The target is the eukaryotic large ribosomal subunit protein eL30.

Target sequence: MAKKSKKNAGDNINAKLQLVMKSGKYQFGRKSCLKALRTGKGKLVVVSSNCPPIQRSVIEYYAMLSKCGVHDYHGDNNDLGTACGKLFRISCLIITDVGDSDIIKTNE

Starting minibinder sequence: SPSRAEIQRMMEEAFALFMKVARRLMKAAEGDPELDRLVRRLLKAVQTFLIELYHRLMGGEEDLGFNPNDFD

Predicted complex (target, then binder):
């Protein structure tokens, strides 16, 4: 292991997602995302690369109105599910409380 | 006549175009409360129309899982 640790572009976001899963509040799925956006509780939405396009566009529209950020995860719904430490696929999720994570402050 | 796949693609393009326009209108209305109110009214009407149109064209095979009037 002579080289520096190999990391892809998504490694920082994965660590921040893990911390949200441990210390924050979140919901999975399009219905939960839209409900949280309607009530103003959403802090950040994360969408997989294969999230259905119309579902994604609708989420983006309501996120824009409620001033909630949208992060395009560089991975499919399998990768996003694994990044969240789950055994199921996740096409979209909404973070309502970041907990100890700095995911929003570094979502640039 | 257009296939279901062609209708799906056309609707995807319509939602994407709407989103591009919506972002620009919201940005243009920043700092002008009356214009912001008018833009939001327009955008709500168009979004509601697009969702209803999609549901009608696709015959319930694509459920978006929400009622656009819930964002009133």
């Amino acid at each position: 292991m002579a080289k520096k640790s190999k990391k892809n572009a998504g490694d920082n976001i994965n660590a921040k997602l893990q911390l949200v899963m441990k210390s924050g509040k979140y919901q999975f799925g399009r219905k939960s995302c839209l409900k949280a956006l309607r009530t103003g509780k959403g802090k950040l939405v994360v969408v997989s690369s294969n999230c259905p396009p119309i579902q994604r566009s609708v989420i983006e529209y309501y996120a824009m109105l409620s001033k909630c950020g949208v992060h395009d995860y560089h991975g499919d719904n399998n990768d996003l599910g694994t990044a969240c430490g789950k055994l199921f696929r996740i096409s979209c999720l909404i973070i309502t409380d970041v907990g100890d994570s700095d995911i929003i402050k570094t979502n640039e | 006549s257009p296939s279901r796949a062609e209708i799906q693609r056309m609707m995807e393009e319509a939602f994407a175009l709407f989103m591009k326009v919506a972002r620009r209108l919201m940005k243009a209305a920043e700092g002008d409360p009356e214009l912001d109110r008018l833009v939001r009214r327009l955008l709500k009407a168009v979004q509601t129309f697009l969702i209803e149109l999609y549901h009608r064209l696709m015959g319930g095979e694509e459920d978006l899982g929400f009622n656009p009037n819930d964002f009133d």

Nothing here is measured: every structure and outcome is a computed prediction.

The variant with E52->D in binder helix 2 and F66->Y in the following loop should bind about as well as the reference, the best design so far and initially the starting one. Position 52 makes no lasting contact either way. F66 rests on target L34, and tyrosine also reaches V58 and Y62, without evident benefit. Neither mutation is kept.

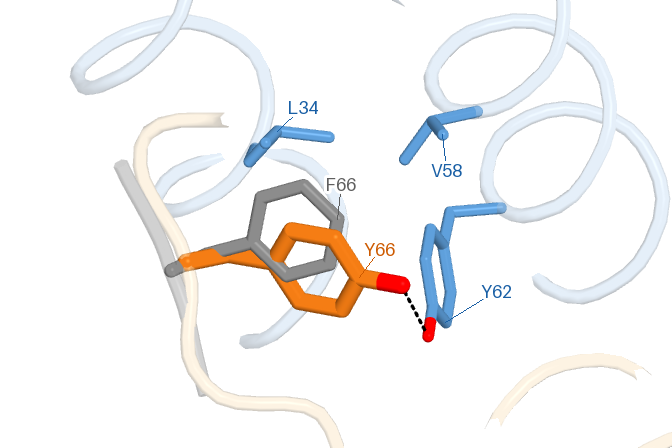
F66->Y with target L34, V58 and Y62, showing the old side chain in gray, the new in orange and target residues in blue. Here and below, any dashes link polar atoms that lie close in one sampled model; the text follows the consensus of the predictions, so the two can differ.

Introduce F15->L and A16->S in helix 1 and you get a large predicted decline in binding. F15 lies against target I54 and V58, while A16 only grazes S57. The candidate has no reliable bound arrangement, perhaps because leucine cannot cover that hydrophobic patch as the ring does, though the serine may contribute.

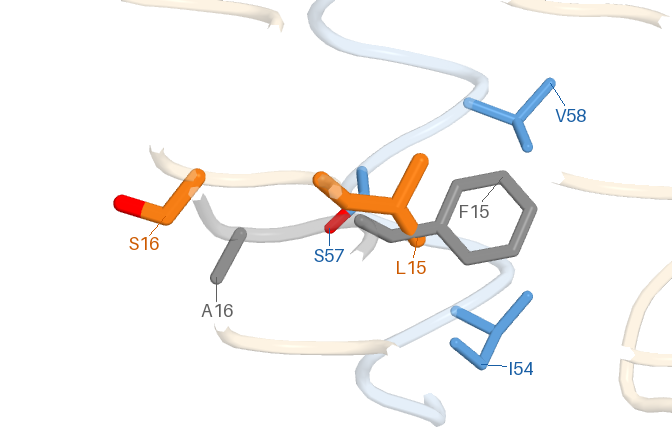
F15->L and A16->S with target I54, S57 and V58.

With R40->I in helix 2 and L64->Y in the loop, modelled binding is weaker than for the reference. Either residue at 40 merely brushes target L65. Binder L64 touches target I54 and forms a backbone hydrogen bond with R30; tyrosine does neither. That loss is the likelier cause, despite new contacts from binder F15 and F66.

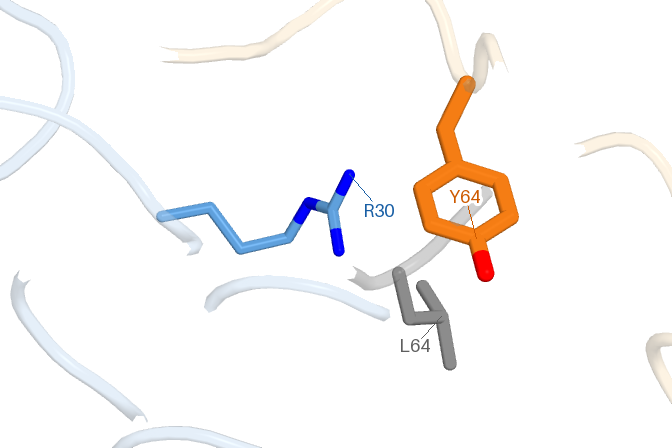
L64->Y with target R30, the old binder superimposed on the new pose.

Under F15->Y and L64->D, predicted affinity goes down. Y15 leaves target I54 and V58 for S57, hydrogen bonding to its backbone, while D64 keeps I54 but loses R30. The binder shifts, and its L43 parts from target Y61. The hydroxyl may draw the ring off its hydrophobic seat, but either mutation could be responsible.

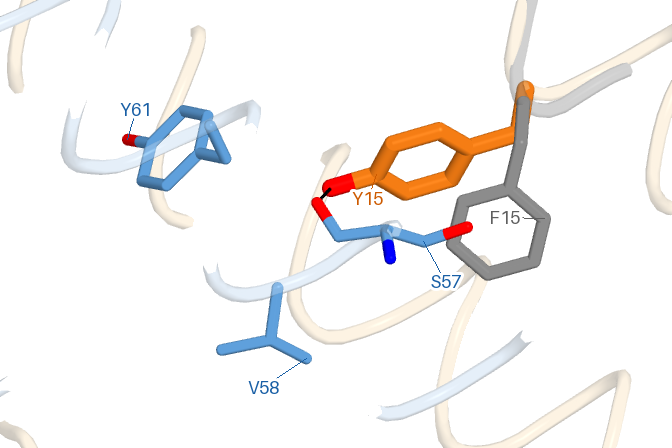
F15->Y with target S57, V58 and Y61, the old binder superimposed on the new pose.

Should the binder carry Y54->F in helix 2 and G65->E in the loop, its affinity is expected to fall. Either ring at 54 meets target I54. E65 forms a salt bridge with target K31, which glycine only skims, but binder L64 loses target I54. An added charge pair evidently guarantees no net gain.

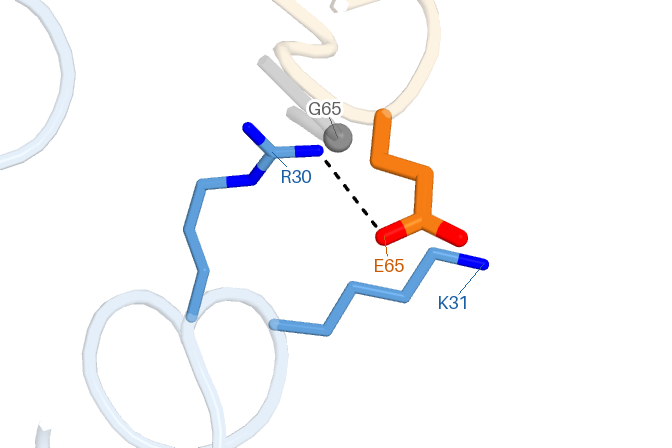
G65->E with target R30 and K31.

The F15->N, G65->R variant should bind far less tightly than the reference. It finds no convincing placement on the target. Small, polar asparagine is probably a poor substitute for the ring on target I54 and V58, and arginine would bring positive charge near target R30 and K31.

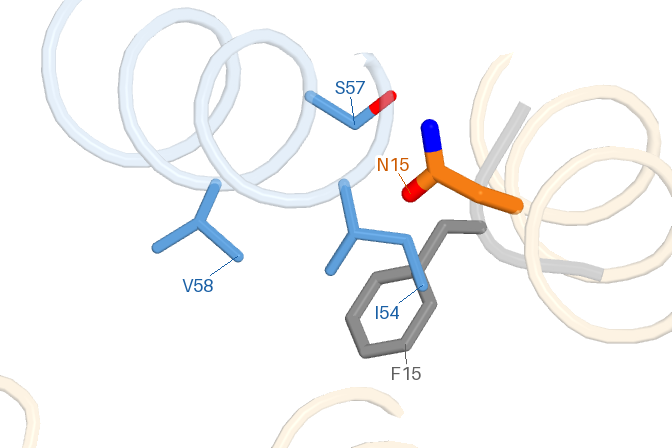
F15->N with target I54, S57 and V58, the variant superimposed on the earlier pose.

Introduce F15->I and L43->V and the prediction is a steep decline in binding, with no dependable complex. Isoleucine is hydrophobic, so position 15 may need a ring's shape too. However, valine also shortens a helix 2 side chain that leans on target Y61, and the effects cannot be separated.

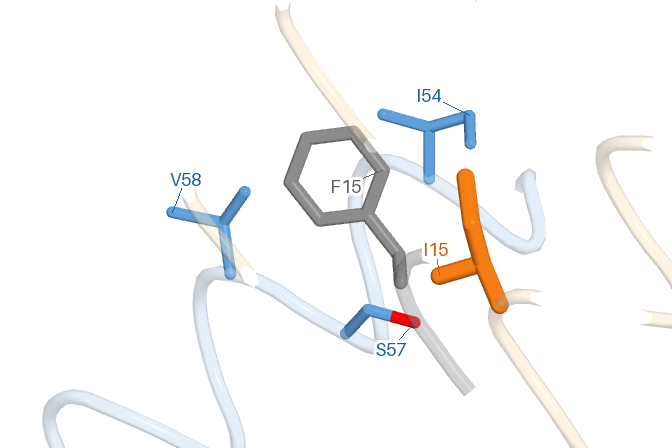
F15->I with target I54, S57 and V58.

With Q47->M in helix 2 and D63->T in the loop, computed binding is stronger than for the reference. Glutamine touches target Y61, whereas flexible, nonpolar methionine spans V58 and Y61. Threonine gives up a backbone hydrogen bond to target R30, so better hydrophobic packing is the more plausible explanation, though neither mutation is tested alone. This candidate becomes the reference.

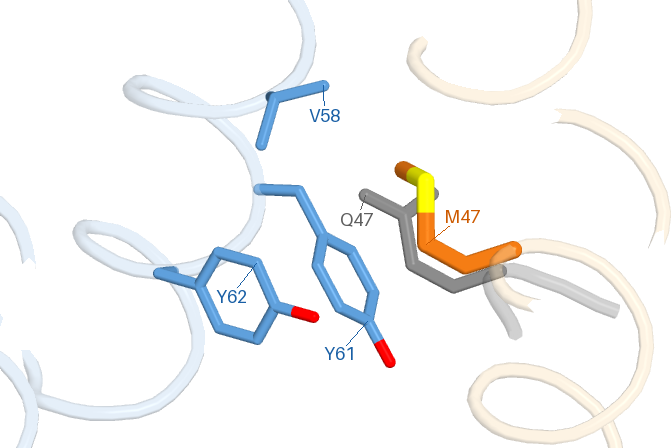
Q47->M with target V58, Y61 and Y62.

Under the loop mutations T63->E and F71->Y, predicted affinity holds steady. Position 63 goes from no stable contact to grazing target R30. F71 covers target L34, L37, R38 and Y62; the more polar tyrosine retains R38 and Y62, at no apparent overall cost. The reference stays.

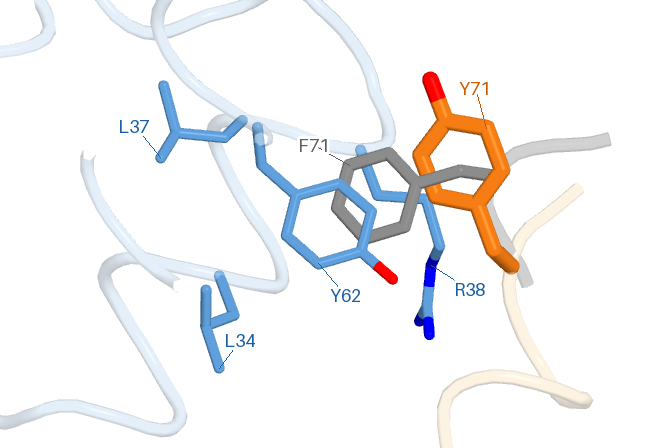
F71->Y with target L34, L37, R38 and Y62.

Should the binder carry I51->V in helix 2 and T63->D, its affinity is predicted to rise. The restored aspartate regains the backbone hydrogen bond to target R30, whose positive charge may suit it. Neither residue at 51 steadily touches the target, so contacts leave its role unexplained. Binder M19 gains target M64, while binder D70 loses a backbone bond to target R38. Both mutations enter the reference.

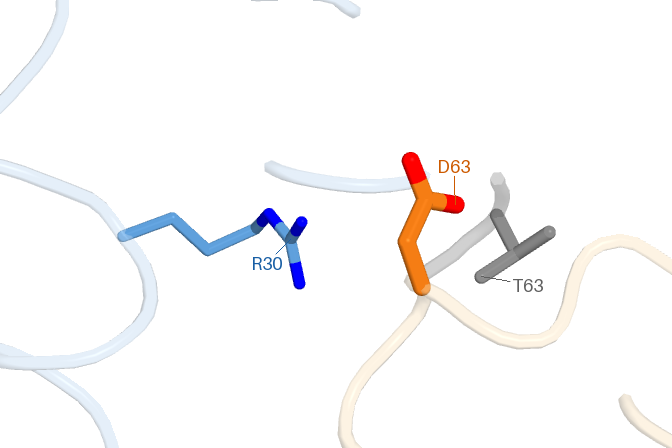
T63->D with target R30.

The K44->R, M47->F variant should bind about as well as this reference. Both positions lie in helix 2. Arginine, like lysine, hardly reaches target Y61, and phenylalanine covers V58 and Y61 as methionine does, suggesting room for different hydrophobic shapes. Neither is adopted.

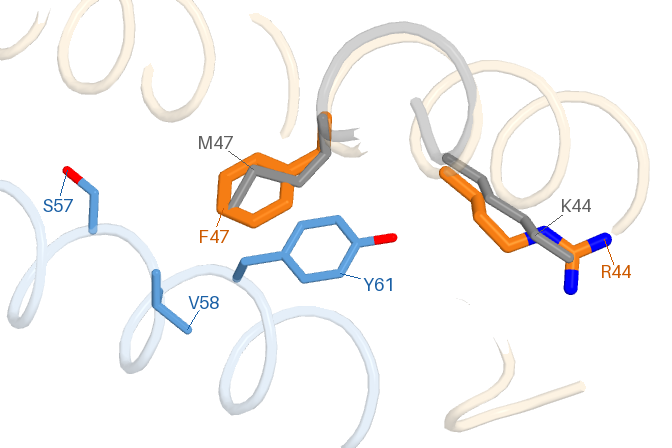
M47->F and K44->R with target S57, V58 and Y61.

Introduce M47->F with F71->M and you get a decline in predicted binding. F47 now also reaches target Y62, but M71 holds only R38 and Y62, losing the ring's contacts with target L65 and S66. Since the previous candidate tolerates F47, suspicion falls on M71 or the combination.

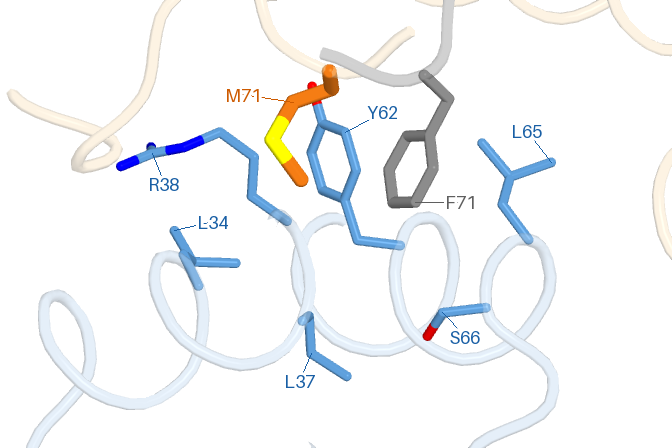
F71->M with target L34, L37, R38, Y62, L65 and S66.

With G65->E and F71->M in place, modelled binding is about the same as for the reference. Here M71 keeps target Y62, L65 and S66 but loses R38. E65 touches target L34 and forms a salt bridge with K31, while binder D70 forms one with target R38. These may offset a cost of methionine, or methionine may be tolerable here. The reference is unchanged.

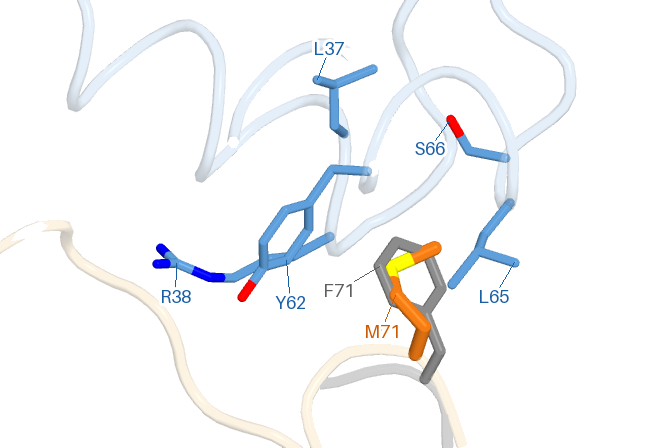
F71->M with target L37, R38, Y62, L65 and S66.

Under A22->V in helix 1 and N67->T in the loop, computed affinity goes down. Position 22 still meets target M64, and 67 keeps its backbone hydrogen bond to target Y62. However, binder M19 loses target M64, and binder R23 approaches the similarly charged target R56. The bulkier valine may disturb a close fit, although threonine could share the blame.

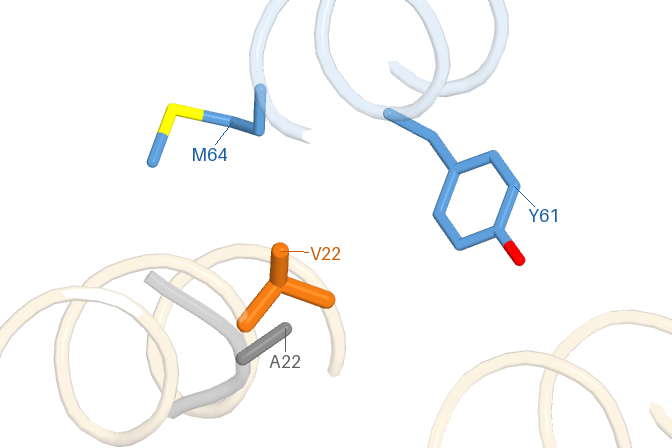
A22->V with target Y61 and M64.

Should the binder carry E12->M and R23->F in helix 1, its affinity is expected to fall sharply. E12 sits against target P53 and I54, while R23 lies on M64 and forms a salt bridge with E60. No trustworthy complex emerges. Phenylalanine cannot supply that charge pair, which is one possible cause.

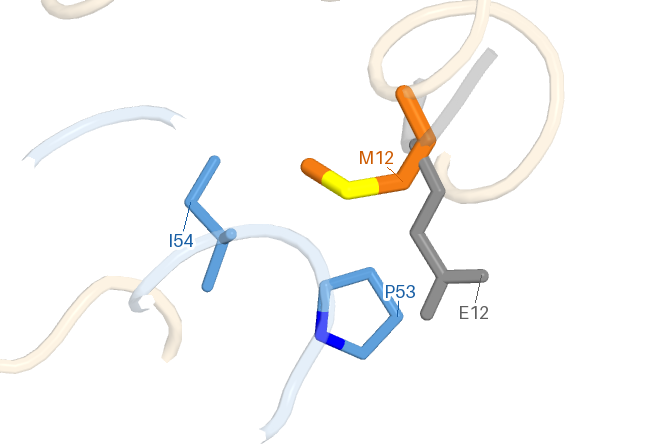
E12->M with target P53 and I54.

The D63->Y, D70->E variant should bind less tightly than the reference. Tyrosine loses the backbone hydrogen bond to target R30. D70 nestles against target R38 and Y62 and hydrogen bonds to Y62, whereas glutamate only brushes R38. Its charge is unchanged, so length may matter at 70, though either loss could explain the outcome.

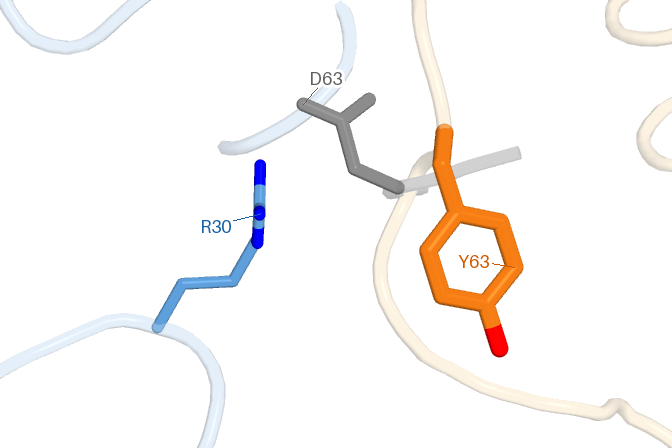
D63->Y with target R30.

Introduce E12->P and M19->E and predicted binding declines greatly, leaving no well-defined complex. Proline can distort helix 1 where it meets target P53 and I54. M19 fits among target S57, E60, Y61 and M64, so glutamate would probably bury a negative charge beside another. Either could suffice.

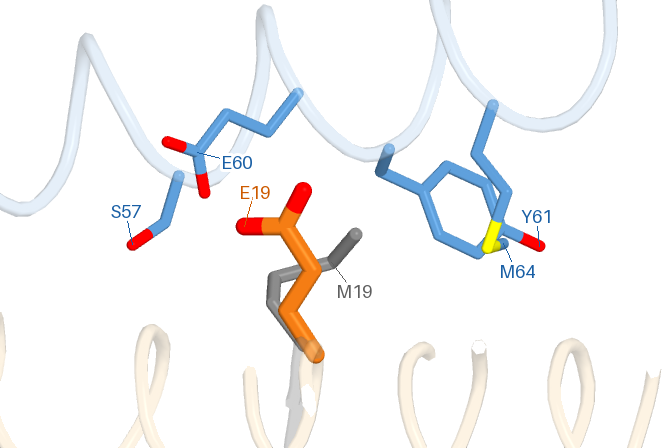
M19->E with target S57, E60, Y61 and M64, the variant superimposed on the earlier pose.

With A16->V and N67->Y in place, binding is predicted to be about the same as for the reference. V16 stays peripheral, skimming target P53 and S57. Y67 keeps the backbone bond to target Y62 and adds contact with R38. Binder G65 and D70 gain polar links to target R38, but binder F71 loses it and binder F18 loses target Y61, so gains and losses may cancel. Neither mutation is retained.

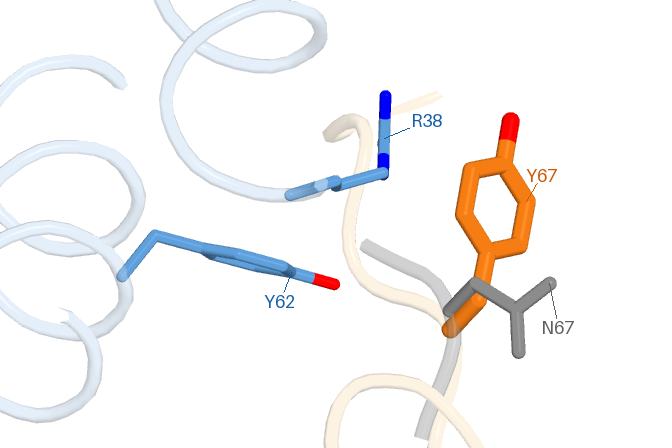
N67->Y with target R38 and Y62.

The best design overall carries Q47->M and I51->V, with D63 restored, and is predicted to bind far better than the start, through a confidently modelled interface.

Final sequence: SPSRAEIQRMMEEAFALFMKVARRLMKAAEGDPELDRLVRRLLKAVMTFLVELYHRLMGGEEDLGFNPNDFD

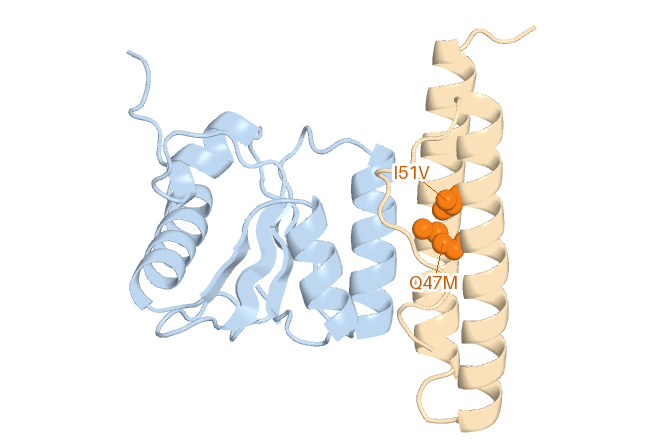
The final complex, with the target pale blue, the binder pale orange and side chains that differ from the start as orange spheres.

The predictions favor a binder that covers target I54, V58, Y61 and M64 with nonpolar side chains. On binder helix 1, that means phenylalanine at 15 and methionine at 19, supported by F18, M26 and a small residue at 22, with E12 against target P53 and R23 paired with target E60. On helix 2, they favor methionine or phenylalanine at 47, with Y54 retained over target I54.

In the loop, they favor D63 and L64 for backbone hydrogen bonds to target R30, a short acidic residue at 70 beside target R38 and Y62, and large, mostly nonpolar side chains at 66 and 71.

Because mutations come in pairs, the warnings are inferences: avoid replacing F15, charging position 19, putting proline in helix 1, removing the R23 salt bridge or placing bulky rings at 63 and 64. Extra contacts alone do not reliably improve predicted binding.